The starting design was a nanobody set against a helix-and-loop surface of a CRM domain-containing protein. All structures and binding effects described here were predicted by computation, and none was measured at the bench.

Target sequence: MEGSSGRAGISKRGIELADYVPKAVLSRAKSDQIEISVRIGRSGITEAVLGELSEQLDKRRLVKVKANRGAVRGSGERAELFEGLATATNSRLVFQRGNVAVFWFG

Starting nanobody: EVQLVESGGGVVQPGGSLRLSCAASGFTVSDNQLYWYRQAAGIERELIAAIQTDGRTWYVDSVKGRFTISRDNSENTMYLQMNSLRAEDTGLYYCATLIRETRTKTTIYWGQGTLVTVSS

Here is the predicted structure of the unmutated complex.
Amino acid sequence: MEGSSGRAGISKRGIELADYVPKAVLSRAKSDQIEISVRIGRSGITEAVLGELSEQLDKRRLVKVKANRGAVRGSGERAELFEGLATATNSRLVFQRGNVAVFWFG
Amino acid sequence: EVQLVESGGGVVQPGGSLRLSCAASGFTVSDNQLYWYRQAAGIERELIAAIQTDGRTWYVDSVKGRFTISRDNSENTMYLQMNSLRAEDTGLYYCATLIRETRTKTTIYWGQGTLVTVSS
């Protein structure tokens, strides 16, 4: 339980592990139970954003992020930002709706 | 002890190129997430490029297509190739790595930065 099955060594073992997200995780990611705990503004992925999101993912495994007004110019730029967050934190983007995304560190 | 040392900054004309280096010690570059950040005067550091342990890369829109992050495991060094440089690329460039010290403690390690000035 404390140890993540998605620790870097394990999560790098193959496409099945890298691309698979448990059904329960997907269901929780869509629910209203997860409050927004990280926000991103016009400065993008700052030192503060990277550190905060990484620490929350280590603690909670499933973290909801909001891109504030002005952080991106459109849907394409928004998708790139959220993919950048997943890449920078070695996590999975498991839900996105508008300016809100949920990341899983599994 | 984790250390990161940037080099390769300098003065270059618009349209020019520079290659930055980030020599790492105390950890293995192929085993860790690596980043380049840029800081213009009066602005917070901004992530501009990242490379993951599996080799996946990401770039902020303003540098995509012009900058390339890479690493050389035999030299334990990360690079940033910067092409088609613009005045707005001027700033201090930092390499960084994120190391998870414990299940609940994550530390970002930074180099001291190398200055890039793009001016005519």
């Amino acid at each position: 339980m404390e140890g993540s099955s998605g620790r870097a060594g394990i999560s790098k073992r193959g496409i099945e592990l890298a691309d698979y997200v448990p059904k329960a995780v997907l269901s929780r990611a869509k629910s209203d139970q997860i409050e927004i705990s990280v926000r991103i503004g016009r400065s993008g992925i700052t030192e503060a954003v990277l550190g905060e999101l990484s620490e929350q993912l280590d603690k909670r495994r499933l973290v909801k992020v909001k891109a504030n007004r002005g952080a991106v110019r459109g849907s394409g730029e928004r998708a790139e930002l959220f993919e950048g967050l997943a890449t920078a934190t070695n996590s999975r983007l498991v839900f996105q709706r508008g300016n809100v995304a949920v990341f899983w560190f599994g | 002890e984790v250390q990161l040392v940037e080099s390769g900054g300098g003065v270059v004309q618009p349209g020019g190129s520079l290659r930055l280096s980030c020599a790492a010690s105390g950890f293995t570059v192929s085993d860790n997430q690596l980043y380049w950040y840029r800081q213009a005067a009066g602005i917070e550091r901004e992530l501009i490029a990242a490379i993951q342990t599996d080799g996946r890369t990401w770039y902020v829109d303003s540098v995509k297509g012009r900058f390339t992050i890479s690493r050389d495991n035999s030299e334990n060094t990360m690079y940033l190739q910067m092409n088609s440089l613009r005045a707005e690329d001027t700033g201090l460039y930092y390499c960084a790595t994120l190391i998870r010290e414990t299940r609940t403690k994550t530390t970002i390690y930074w180099g001291q930065g190398t200055l890039v000035t793009v001016s005519s």

Numbering runs sequentially along each chain, without an antibody scheme. Binder Y35, Y37, L98 and I108 gathered around target L50, while binder W110 hydrogen-bonded to target E47. CDR2 lay along the target from E80 to N90, and CDR3 reached the acidic target residue D58. Each mutant was compared with the parent sequence, meaning the best design up to that point.

## R100L

Binder R100, in CDR3, formed a salt bridge with target D58, lay against target F105 and hydrogen-bonded to the backbone of target T89. Replacing it with leucine was predicted to diminish binding. No reliable pose emerged, possibly because leucine could supply neither polar interaction.

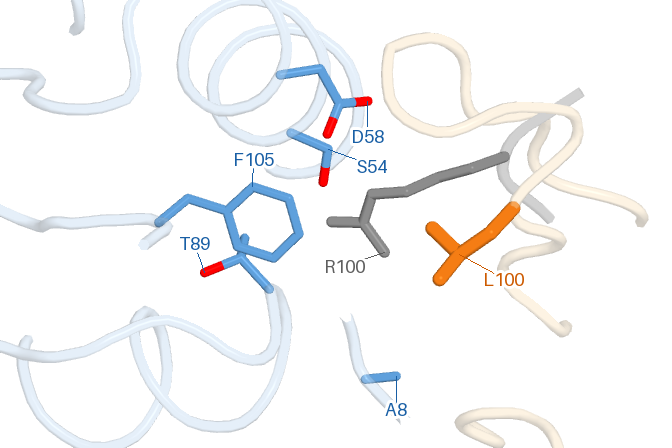
R100L laid onto the earlier design's pose, with the old side chain gray, the new one orange, and target residues including D58, T89 and F105 blue. These views use one predicted model apiece and draw its polar contacts as dashes; the text goes by what most predictions agree on, which may be fewer bonds.

## Y59H+T106E

In the binder, Y59 of CDR2 grazed target E80, and T106 of CDR3 hydrogen-bonded to target D58. The double mutant Y59H+T106E came out behind in the prediction and could not be placed with confidence. Glutamate may have repelled target D58, although neither edit was tested alone.

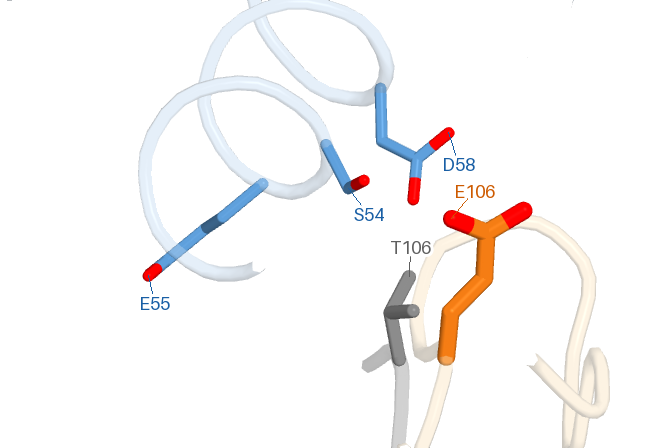
T106E beside target S54, E55 and D58.

## R100T

R100T put a short polar residue in place of the arginine that paired with target D58. This edit was expected to hurt. The binding geometry became uncertain, and threonine probably lacked the reach to replace arginine's contacts.

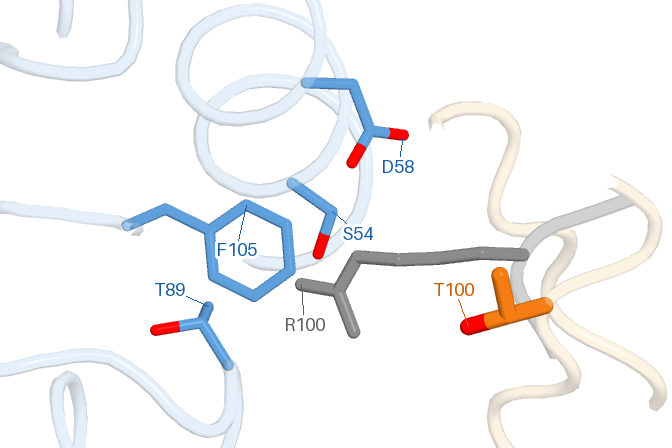
R100T with target S54, D58, T89 and F105.

## L98I

Binder L98, in CDR3, rested against target L50. With its isomer isoleucine substituted, the prediction put the mutant behind and gave no dependable pose. Branching nearer the backbone may have fitted this version of the interface poorly.

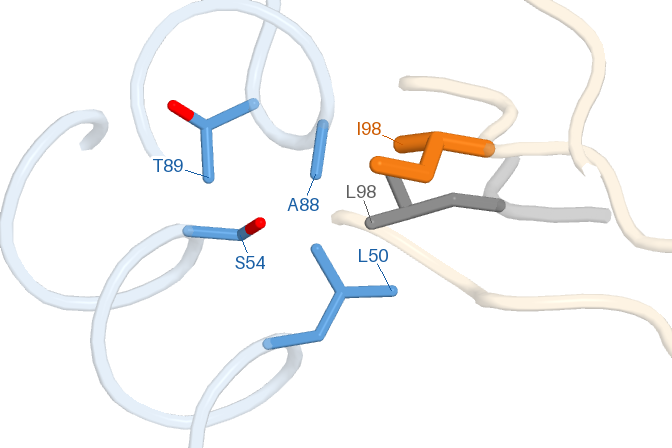
L98I near target L50, S54, A88 and T89.

## R56K+R100T

This mutant combined R56K, at a CDR2 position that brushed target T87, with R100T at the partner of target D58. Predicted binding was about unchanged, and the parent sequence was retained. Binder K56 still brushed target T87, and binder T100 scarcely reached target D58. Binder Q33 gained a hydrogen bond to the backbone of target N90, while binder Q52 lost its packing there. The salt bridge thus seemed dispensable in this setting, though the contacts did not establish how K56 compensated.

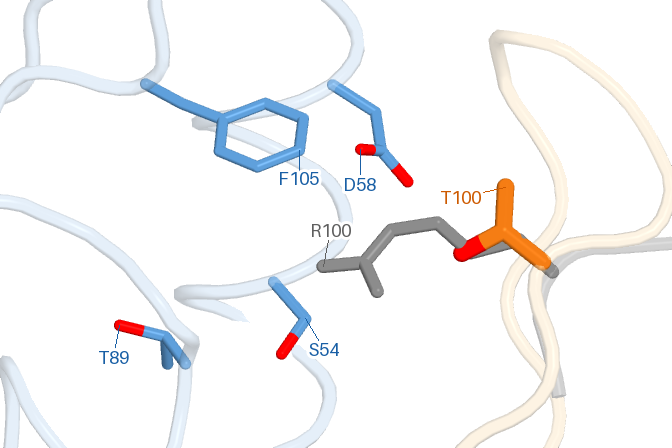
The R100T edit of the pair, with target S54, D58, T89 and F105.

## W58T

Binder W58, in CDR2, covered target I45, G84 and T87 and hydrogen-bonded to the backbone of target E80. Threonine here was predicted to diminish binding. No convincing complex formed in the model. A glycine such as target G84 leaves room on a helix surface, which a broad indole ring probably filled far better than threonine could.

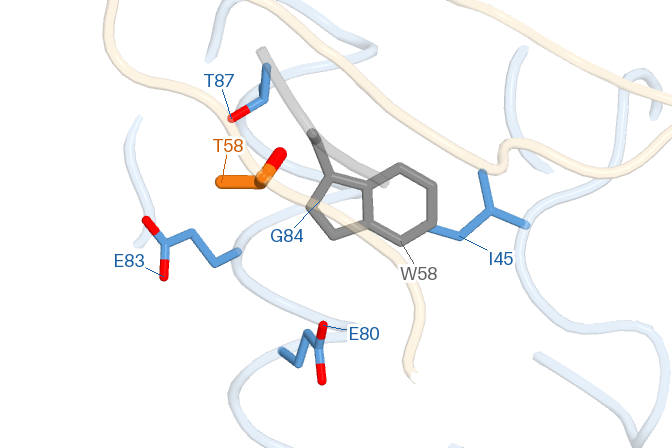
W58T among target I45, E80, E83, G84 and T87.

## L98W

L98W placed the largest aromatic side chain at the binder leucine touching target L50. It was expected to hurt, and the pose was unresolved. The ring may have been too bulky for the space beside the target helix.

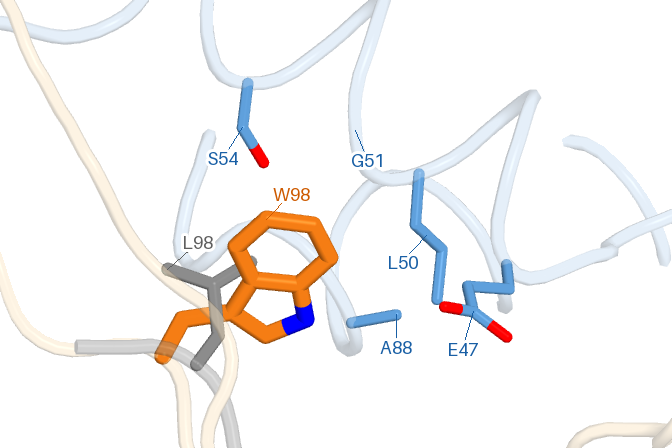
L98W with target E47, L50, G51, S54 and A88.

## L98Y+R103K

Two CDR3 edits came together: L98Y at the contact with target L50, and R103K at a residue that skimmed target D58. The pair came out behind in the prediction, without a trustworthy pose. Crowding by tyrosine would agree with the tryptophan result, but its effect could not be separated from that of R103K.

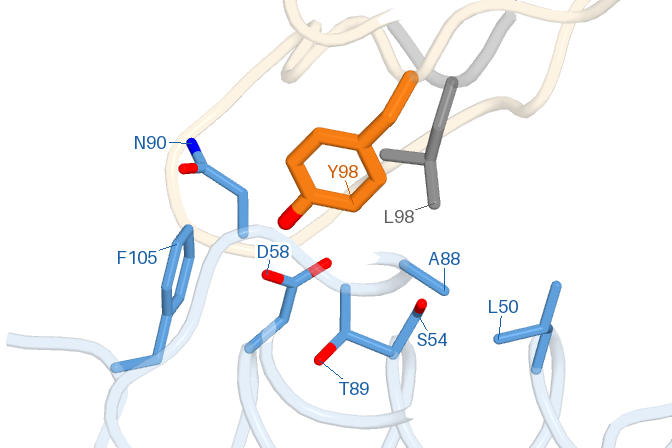
L98Y amid target residues including L50, S54, D58 and A88.

## R100S

Serine replaced the binder arginine that spanned target D58, T89 and F105. Diminished binding was predicted, and the model settled on no clear arrangement. As with the other single edits here, loss of a long, charged side chain was a plausible cause.

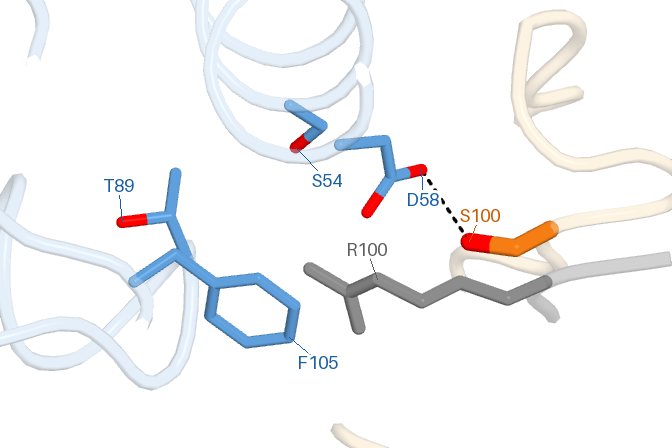
R100S facing target S54, D58, T89 and F105.

## I108F

Binder I108, in CDR3, leaned on target L50. I108F was predicted to boost binding and became the new parent sequence. The ring contacted both E47 and L50 of the target, and the pose shifted. Binder E44 gained a hydrogen bond to target S43, while binder R56 approached the like-charged target R92. Binder Y37 and E44 lost their packing against target T46, and binder L47 lost its backbone hydrogen bond to target I45. Broader coverage of the helix may have outweighed these costs.

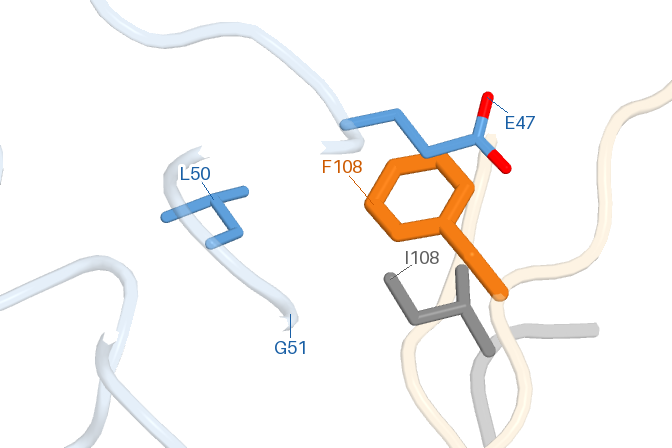
I108F against target E47, L50 and G51.

## T106F

In the shifted pose, binder T106 had no steady partner on the target. Changing it to phenylalanine was expected to help, and the edit was kept. The ring lay across target S54, E55 and D58, and binder Q52 gained a hydrogen bond to the backbone of target A86. Even polar helix residues expose carbon atoms, which probably gave the ring a useful surface.

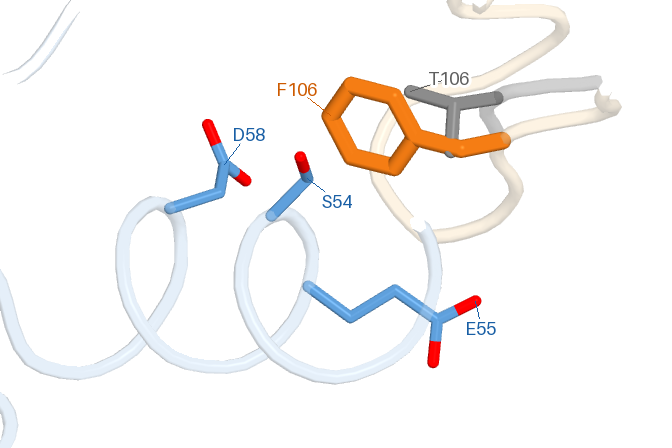
T106F alongside target S54, E55 and D58.

## T104G

T104G removed a CDR3 side chain that made only glancing contact with target E55. The mutant came out ahead in the prediction and was carried forward. The backbone of G104 hydrogen-bonded to target D58, binder R100 gained packing against that aspartate, and the backbone of binder F106 bonded to target E55. Glycine's flexibility likely let the loop settle closer to the helix.

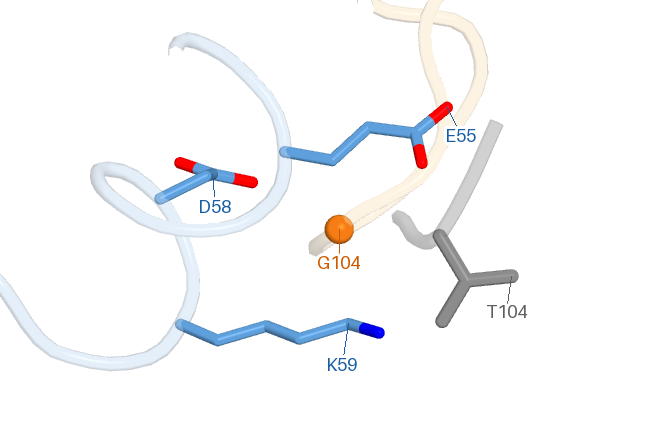
T104G near target E55, D58 and K59.

## L98I in the updated parent sequence

Binder L98 now touched both L50 and G51 of the target, and isoleucine was tried again. The mutant drew level in the prediction and was not adopted. I98 kept only the contact with target L50, and binder R56 lost a salt bridge with target D19. The remodelled CDR3 may have made this edit easier to tolerate than before.

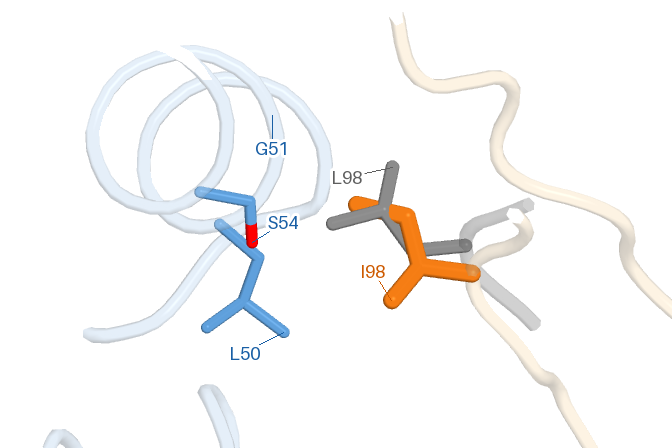
L98I with target L50, G51 and S54.

## T53K

Binder T53, in CDR2, sat against target N90 and hydrogen-bonded to it through both backbone and side chain. T53K was expected to make little difference, so threonine stayed. Lysine only brushed target N90, and the contacts did not explain why the loss cost so little.

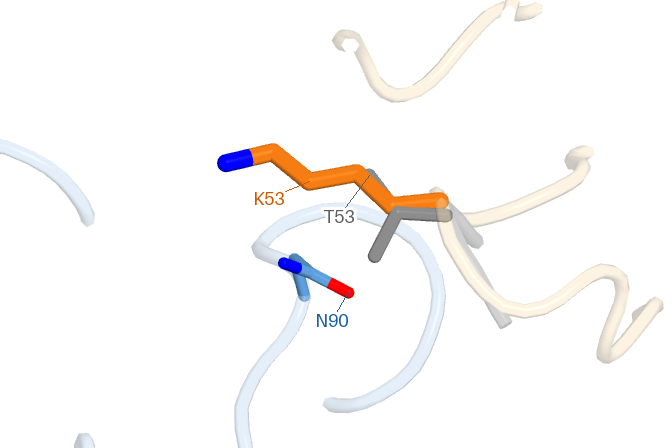
T53K next to target N90.

## Q33N+Q52N

Binder Q33, in CDR1, lightly touched target S54 and the stretch from T87 to N90, while binder Q52, in CDR2, rested on target T87 and N90. Shortening both to asparagine was predicted to boost binding, and both edits entered the parent sequence.

Binder N33 hydrogen-bonded to the backbone of target A88. Binder N52 kept the earlier packing and bonded to target N90 and the backbone of target T87. Binder A50 now met target A88, and binder R56 exchanged its salt bridge with target D19 for hydrogen bonds to target N90 and the backbone of target S91. Shorter amides may have allowed a closer fit at the helix end, but neither edit could be credited alone.

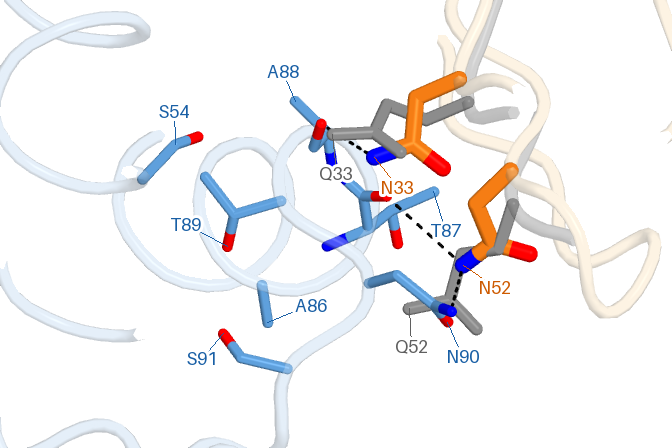
Q33N+Q52N with target S54 and A86 through S91.

## T57H

Histidine replaced binder T57, a CDR2 residue at the fringe of target T87. The prediction showed no clear change, and the edit was dropped. H57 remained peripheral, while binder A50 lost its contact with target A88 and binder R56 its hydrogen bond to target N90, suggesting that neither was decisive.

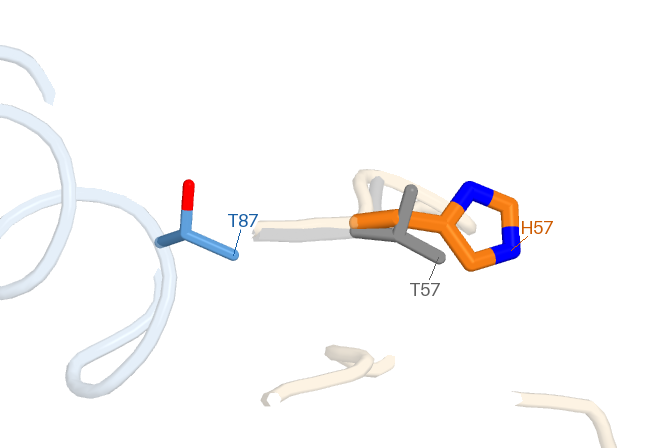
T57H beside target T87.

## K105Y

Binder K105, in CDR3, only skirted target E55. K105Y was expected neither to help nor to hurt, leaving the parent sequence in place. Tyrosine made equally little contact, so this side chain probably contributed little to the interface.

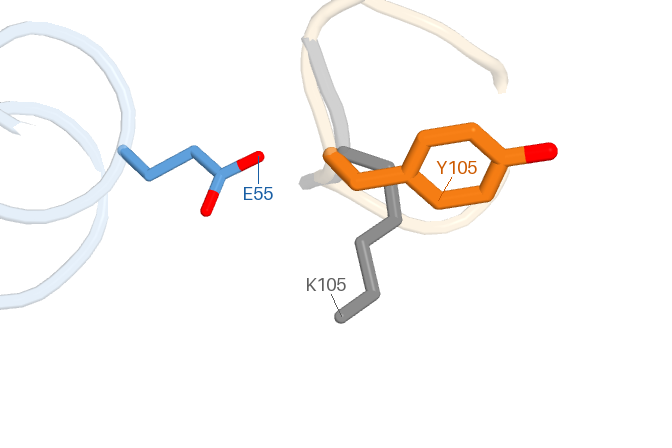
K105Y near target E55.

## The final design and what the target favored

The best design carried Q33N+Q52N+T104G+T106F+I108F. It came out far ahead of the start in the prediction, with a confidently modelled interface.

Final sequence: EVQLVESGGGVVQPGGSLRLSCAASGFTVSDNNLYWYRQAAGIERELIAAINTDGRTWYVDSVKGRFTISRDNSENTMYLQMNSLRAEDTGLYYCATLIRETRGKFTFYWGQGTLVTVSS

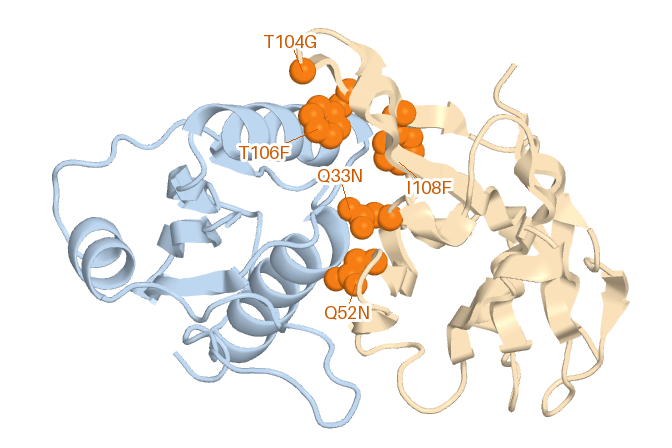
The whole final complex, with the target pale blue, the binder pale orange and side chains that differ from the start as orange spheres.

Along the target helix from E47 to D58, the predictions favored phenylalanine at binder positions 106 and 108, with a flexible glycine at 104. Binder Y35 and L98 covered target L50, binder W110 met target E47, and binder R100 supplied a positive charge for target D58. Along target E80 to S91, they favored a broad tryptophan at binder position 58 and the pair of short amides at 33 and 52, which bonded to the target backbone.

The predictions argued against shrinking binder W58, placing bulky rings at position 98, replacing R100 on its own with a neutral residue and, less certainly, putting an acid at position 106. The edits tried at binder positions 53, 57 and 105 offered no predicted gain.